# Substitutions in a nanobody against an AraC/XylS-type helix-turn-helix protein

The target was an HTH araC/xylS-type domain-containing protein: MPNKHTFPLEGRGETISREALVQAALNEITSNYREACLTNVARAYGVSLAYVSECVHAETGKTYKELLQKHRIETAARLLRRSDMNIQQIITQVGYENTSYFYRLFHARYGLSPREYRQRRAGQSAARPQS

The starting binder was a 124-residue nanobody: QVQLQESGGGLVQPGGSLRLSCAASGFTSRIFAMSWVRQAPEKGLEWVSTINSNGSTTYYKDSVKGRFTVSRDNAKNTLYLQMNSLKPEDAAQYYCARNYLLIFIDDEGDYELRGQGTQVTVSS

Structure prediction before any mutation:
Amino acid sequence: MPNKHTFPLEGRGETISREALVQAALNEITSNYREACLTNVARAYGVSLAYVSECVHAETGKTYKELLQKHRIETAARLLRRSDMNIQQIITQVGYENTSYFYRLFHARYGLSPREYRQRRAGQSAARPQS
Amino acid sequence: QVQLQESGGGLVQPGGSLRLSCAASGFTSRIFAMSWVRQAPEKGLEWVSTINSNGSTTYYKDSVKGRFTVSRDNAKNTLYLQMNSLKPEDAAQYYCARNYLLIFIDDEGDYELRGQGTQVTVSS
């Protein structure tokens, strides 16, 4: 019997390839990034969390957390460019509750605050077509 | 070690065609969506096209739709970009990139780039 958390995962884990499991983990991020977590994938395929985590890192070179965070921040940048949502709506939409944490991550990725990022894109768009 | 090697670039006249290839090794390419991105002098990275893991869905930047076709051969771990009706603004260094996540299909995406890329030059 499996030891950790008494998961009887032996049959389930043997029926899914490492490659298919990693693809499922990546699809979970893209389809459910707001609420995505690796536990969802582990549960859905009957494998341990440790195994899925290891597979993701081995195949991608990044942790699941790094991939999810990257996706959420880049999705937020897209919403800033392509919608009129206010910044707080965007933060919530991409799955963050802590505004200060979001601002730090966004600035680390883009070198700008979300407001500055939106303003630079608006300025670029308006300047180009009129000339 | 993950490696992506682009080939097939060259010099063509406006209206000409080129076919780019990207050979993948050191990872299981069929797990991932794959993208073509390009970089012209003094410009940032520009997204061109993306293809999902099994090749059933393709995405294109508006300016290349109808002229470019992305495809893949997962048995050979190879990605292709057929470029027709080339324009001077298509001139750039072209890179293939492994997408971790399909939804990053614009210029502001964070693409993993490998190899040297392949140069496409379009001149009359």

The site was largely helical. In the starting model, the binder's CDR1 loop lay against the acidic target residues Glu19 and Glu59. CDR3 covered a mostly nonpolar patch around target Leu26, Ile29 and Leu67 and extended to a basic surface including Arg78, Arg81 and Arg121.

All structures and changes in binding described here came from computation, not experiment. Residues are numbered sequentially along each chain, without an antibody numbering scheme.

## Design 1: D110L

Binder Asp110, in CDR3, formed a salt bridge with target Lys70 while lying near the like-charged Glu74. In terms of predicted binding, D110L was a large step backward from the running best, the starting nanobody. The variant could not be placed reliably on the target. Losing the salt bridge probably cost more than relieving the repulsion saved.

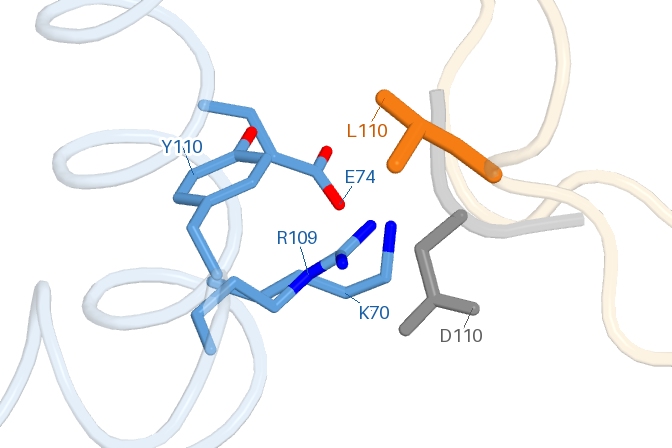
D110L is shown with target Lys70 and Glu74, with the old side chain gray, the new one orange and target residues blue. Each close-up shows one of several predicted models, with close polar atoms joined by dashes; the discussion ignores those that don't recur across predictions.

## Design 2: I31N

Binder Ile31, in CDR1, rested against target Glu19 and Glu59. With I31N, predicted binding went down sharply. No dependable pose emerged, but the polar amide may have been a poor partner for the carbon portions of those glutamates.

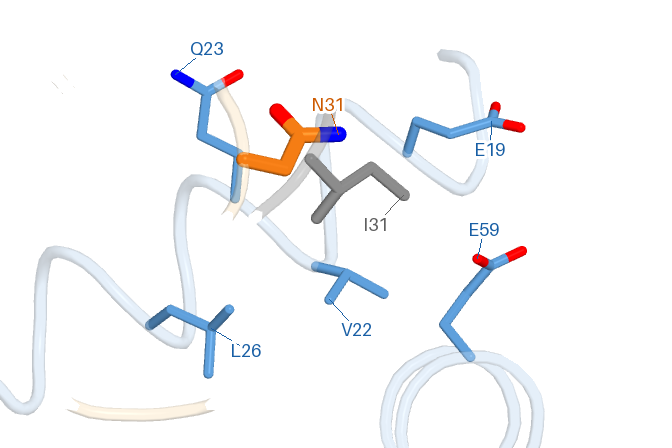
I31N is shown with target Glu19, Val22, Gln23, Leu26 and Glu59.

## Design 3: D110N

D110N replaced the binder aspartate paired with target Lys70 by a neutral residue of similar shape. The variant was predicted to bind the target worse than the running best. Its placement was uncertain. The loss was milder than with leucine, suggesting that a polar group could partly stand in for the charge.

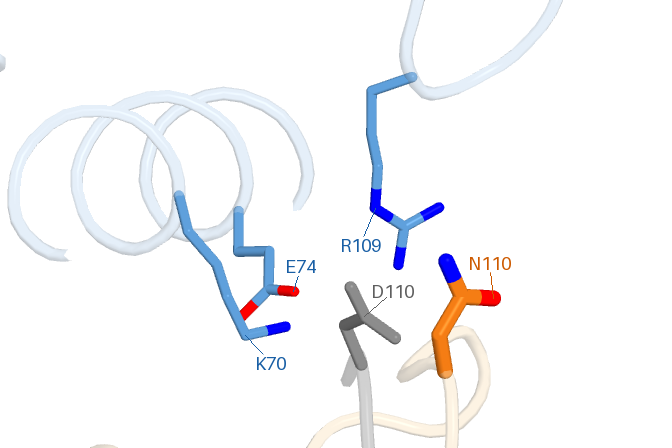
D110N is shown with target Lys70, Glu74 and Arg109.

## Design 4: I31D

I31D put a carboxylate where binder Ile31 had touched target Glu19 and Glu59. The modelled complex seemed far more loosely bound than the running best. Its contacts could not be assigned. Like asparagine, aspartate removed nonpolar surface, and it probably added repulsion from the glutamates.

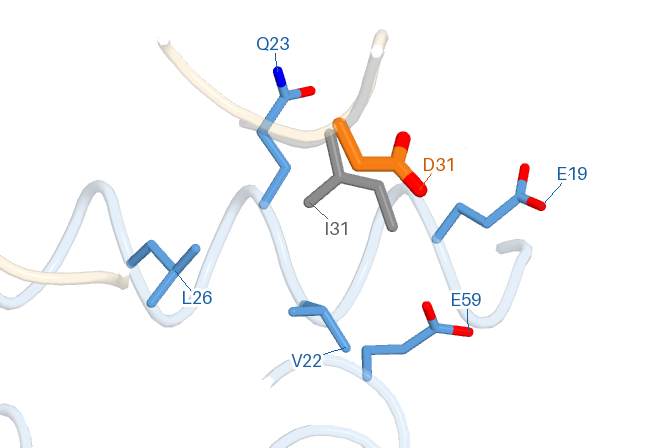
I31D is laid onto the earlier design's pose, beside target Glu19, Val22 and Glu59.

## Design 5: Y100R

Binder Tyr100, in CDR3, lay against target Thr60, Lys62 and Leu67. For the binder carrying Y100R, the computed association was strongly disfavored relative to the running best. The model gave no trustworthy arrangement. Arginine plausibly forfeited the ring's packing while bringing positive charge close to Lys62.

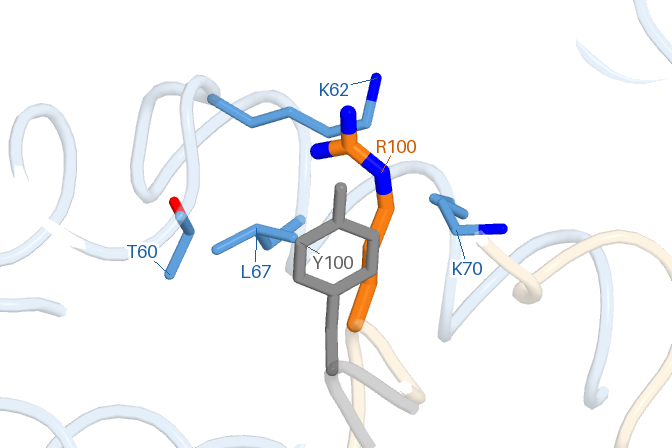
Y100R is laid onto the earlier design's pose, beside target Thr60, Lys62, Leu67 and Lys70.

## Design 6: D106N

Binder Asp106, in CDR3, formed salt bridges with target Arg78 and Arg81. In terms of predicted binding, D106N was a step backward, leaving the starting nanobody as the running best. The new geometry was unresolved, though a neutral amide would be expected to attract arginines less than a carboxylate does.

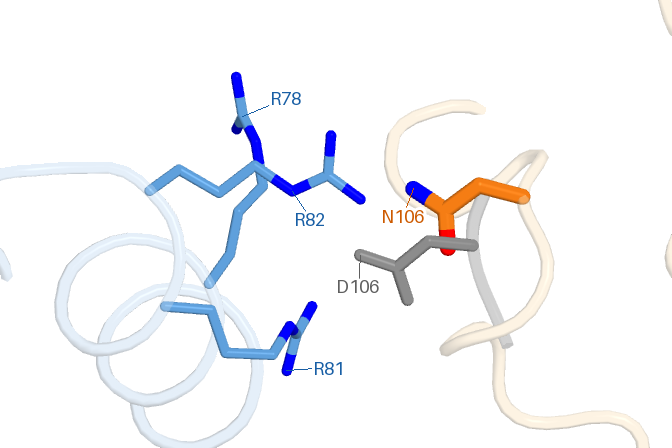
D106N is shown with target Arg78, Arg81 and Arg82.

## Design 7: F104E

Binder Phe104, in CDR3, leaned on target His71. With F104E, predicted binding went up, and this design became the running best.

Glu104 formed a salt bridge with target Arg78, which apparently helped offset its closeness to target Glu74. Elsewhere, binder Thr28 and Arg98 gained hydrogen bonds to target Glu59, while binder Ser53, Tyr100 and Ile103 lost contact with target Gln23, Thr60 and His71, respectively. The gain may therefore have reflected a wider adjustment as well as the new charge pair.

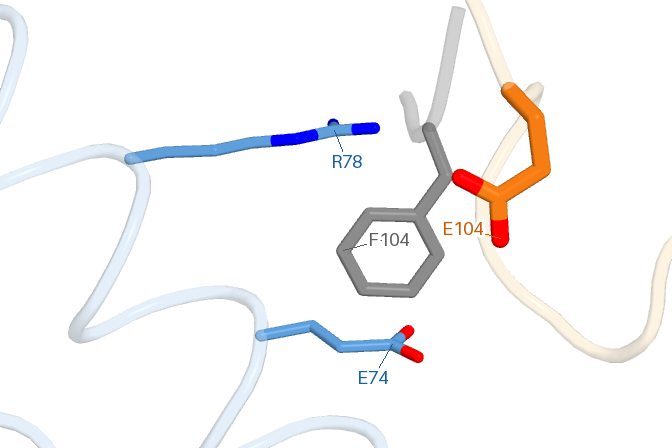
F104E is shown with target Glu74 and Arg78, with the old binder laid onto the new pose.

## Design 8: R98I

Binder Arg98, at the base of CDR3, hydrogen-bonded to the backbone of target Glu59 and Thr60 and also packed against Thr60. The R98I variant was predicted to bind far worse than the running best. No reliable complex was obtained. The likely cause was that isoleucine's short hydrocarbon side chain cannot donate hydrogen bonds.

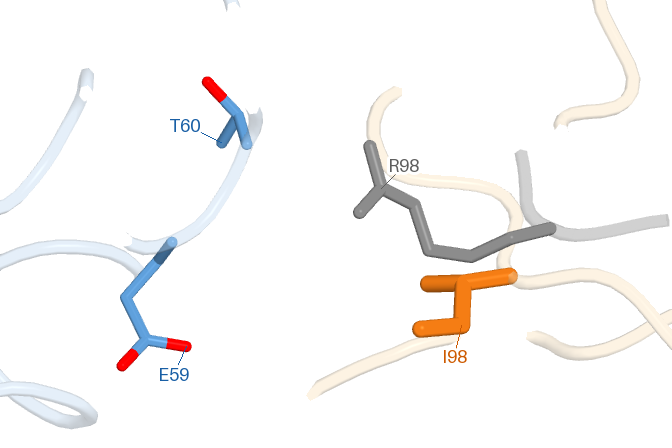
R98I is shown with target Glu59 and Thr60.

## Design 9: F32Y

Binder Phe32, in CDR1, sat against target Glu59 and Thr60. With F32Y, the modelled complex seemed more loosely bound than the running best. Tyr32 made a hydrogen bond to Glu59, but the ring's packing disappeared, as did the bonds from binder Arg98 to the target backbone. Accommodating the hydroxyl seems to have displaced more useful interactions.

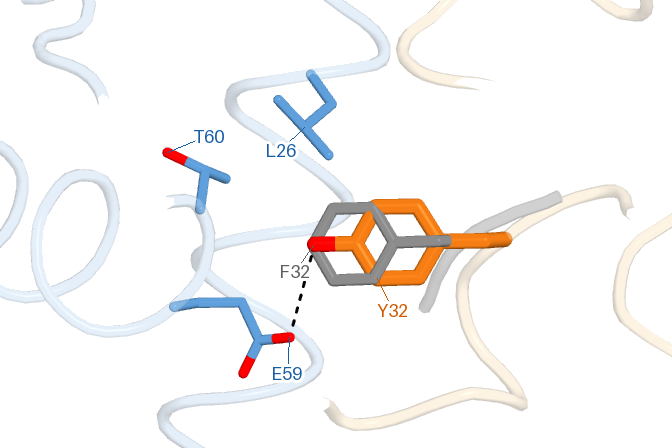
F32Y is shown with target Leu26, Glu59 and Thr60.

## Design 10: F27S

Binder Phe27, in CDR1, only grazed target Glu59. For the binder carrying F27S, the predicted association was strongly disfavored relative to the running best. The pose was indeterminate, and so slight a contact does not explain the loss. The phenylalanine may have supported the loop's shape from within.

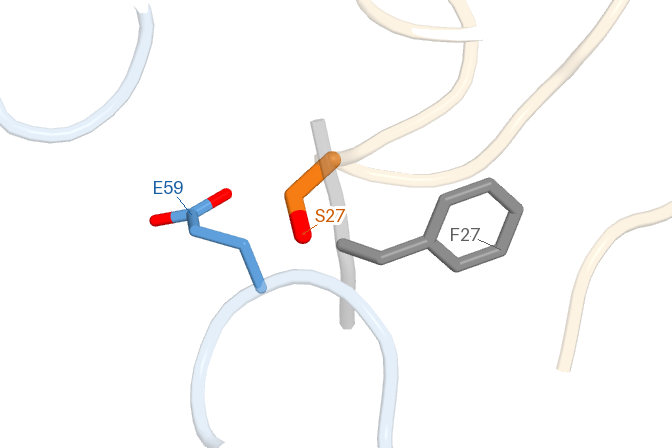
F27S is shown with target Glu59.

## Design 11: T28E

Binder Thr28, in CDR1, touched target Glu19 and hydrogen-bonded to Glu59 through both side chain and backbone. In terms of computed binding, T28E was a step backward from the running best. Glu28 still touched Glu19 but lacked the bonds to Glu59, and binder Arg30 and Ile31 lost some packing. Repulsion between the carboxylates probably unsettled the loop.

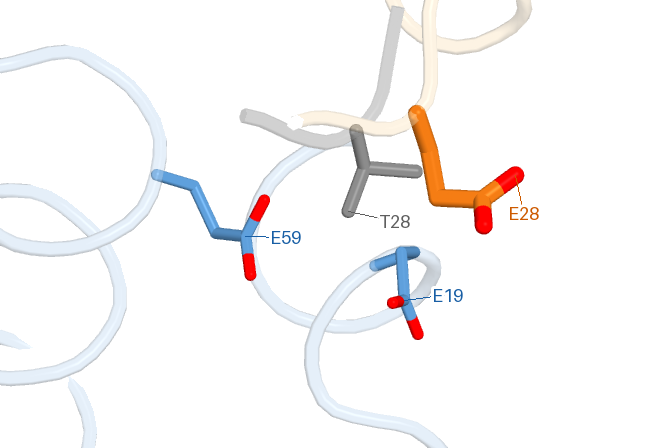
T28E is shown with target Glu19 and Glu59.

## Design 12: Y59H

Binder Tyr59, in CDR2, had no persistent contact with the target. With Y59H, predicted binding stayed about level with the running best, and the substitution was not kept. His59 found no lasting partner either, consistent with a position outside the working interface.

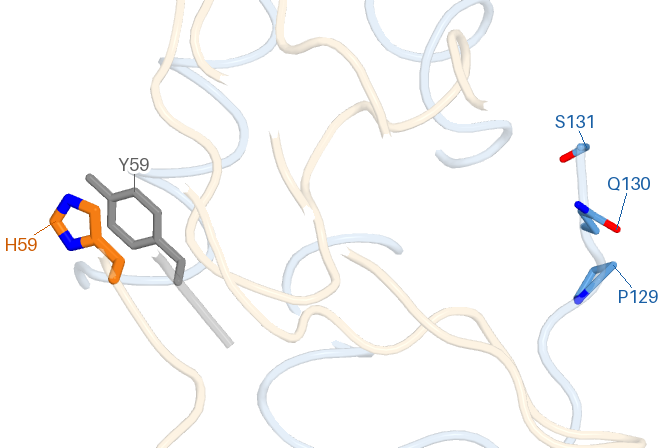
Y59H is shown with target Pro129, Gln130 and Ser131.

## Design 13: L101F

Binder Leu101, in CDR3, nestled against target Leu26, Ile29, Thr30 and Leu67. The L101F variant was predicted to bind the target better, and it became the running best, retaining F104E.

Phe101 kept those contacts and also reached target His71, suggesting that the larger ring filled the patch more completely. Binder Tyr100 and Ile103 gained packing, although the backbone-mediated hydrogen bonds linking binder Thr28 and Arg98 to target Glu59 were lost.

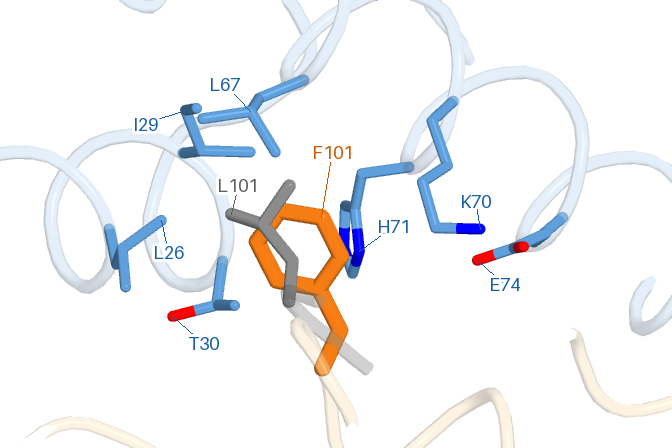
L101F is shown with target Leu26, Ile29, Thr30, Leu67 and His71.

## Design 14: I31L

Binder Ile31 now touched target Glu19, Val22, Gln23 and Glu59. With I31L, the modelled complex seemed more tightly bound, and the substitution joined F104E and L101F in the running best.

Leu31 had the same neighbours, but the pose shifted. Binder Glu104 gained salt bridges to target Arg81 and Arg109 and a hydrogen bond to Tyr110, while binder Arg30 lost a hydrogen bond to target Gln23. Unlike asparagine and aspartate, leucine preserved the nonpolar surface, and its different branching may have let the whole binder settle more favorably.

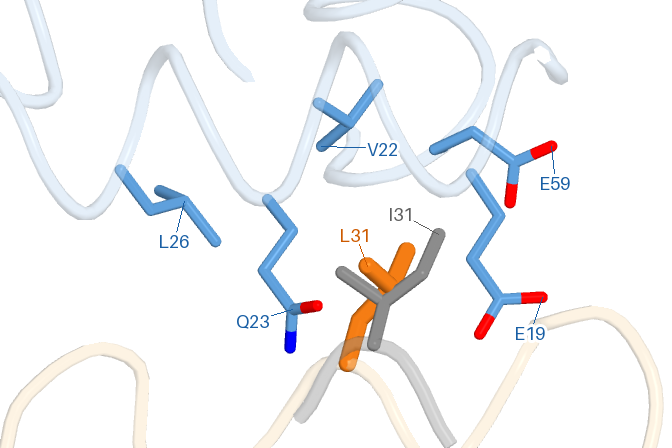
I31L is shown with target Glu19, Val22, Gln23, Leu26 and Glu59.

## Design 15: F101H

Binder Phe101 contacted target Leu26, Ile29, Thr30, Leu67 and His71. For the binder carrying F101H, the computed association was strongly disfavored relative to the running best. No credible placement was found. Since leucine had served here and phenylalanine had improved on it, the patch probably required nonpolar bulk, which histidine's smaller, polar ring could not supply.

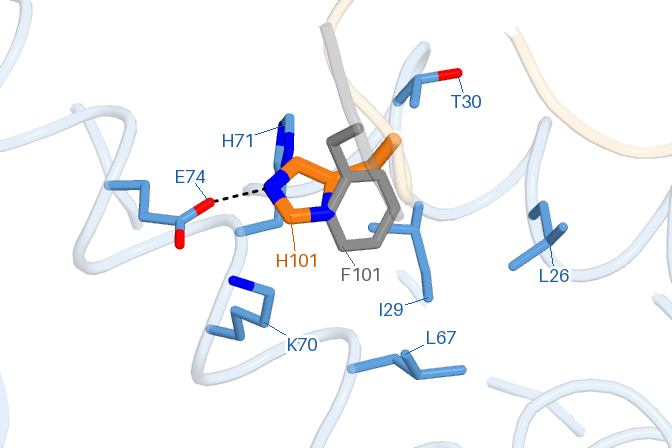
F101H is shown with target Leu26, Ile29, Thr30, Leu67 and His71.

## What the target wanted from a binder

The overall best was design 14, carrying I31L, L101F and F104E. It was predicted to bind far better than the starting nanobody, and its interface was modelled with confidence.

Its sequence was: QVQLQESGGGLVQPGGSLRLSCAASGFTSRLFAMSWVRQAPEKGLEWVSTINSNGSTTYYKDSVKGRFTVSRDNAKNTLYLQMNSLKPEDAAQYYCARNYFLIEIDDEGDYELRGQGTQVTVSS

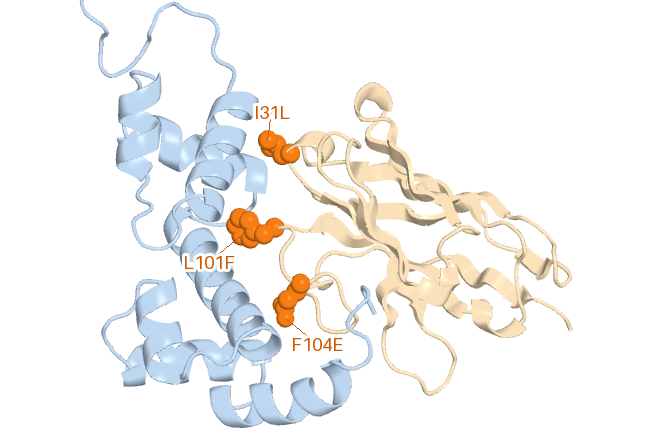
The final complex is shown with the target pale blue, the binder pale orange and the substituted side chains as orange spheres.

The predictions favored nonpolar side chains at binder positions 31 and 101: leucine beside target Val22, and phenylalanine against Leu26, Ile29 and Leu67. Around target Glu59 and Thr60, they favored keeping the rings of binder Phe32 and Tyr100 and the hydrogen-bonding groups of Thr28 and Arg98. Binder Phe27 also appeared necessary despite minimal contact.

Along the basic surface, the predictions favored acidic residues in CDR3. In the final model, binder Glu104 paired with target Arg81 and Arg109, binder Asp106 with Arg121, and binder Asp110 with Lys70. Binder Glu108 paired with target Arg120 and Arg121 but was never varied.

The predictions argued against neutralizing binder Asp106 or Asp110, placing acids at positions 28 or 31 near the target's glutamates, making positions 31 or 101 polar, and adding a hydroxyl to Phe32.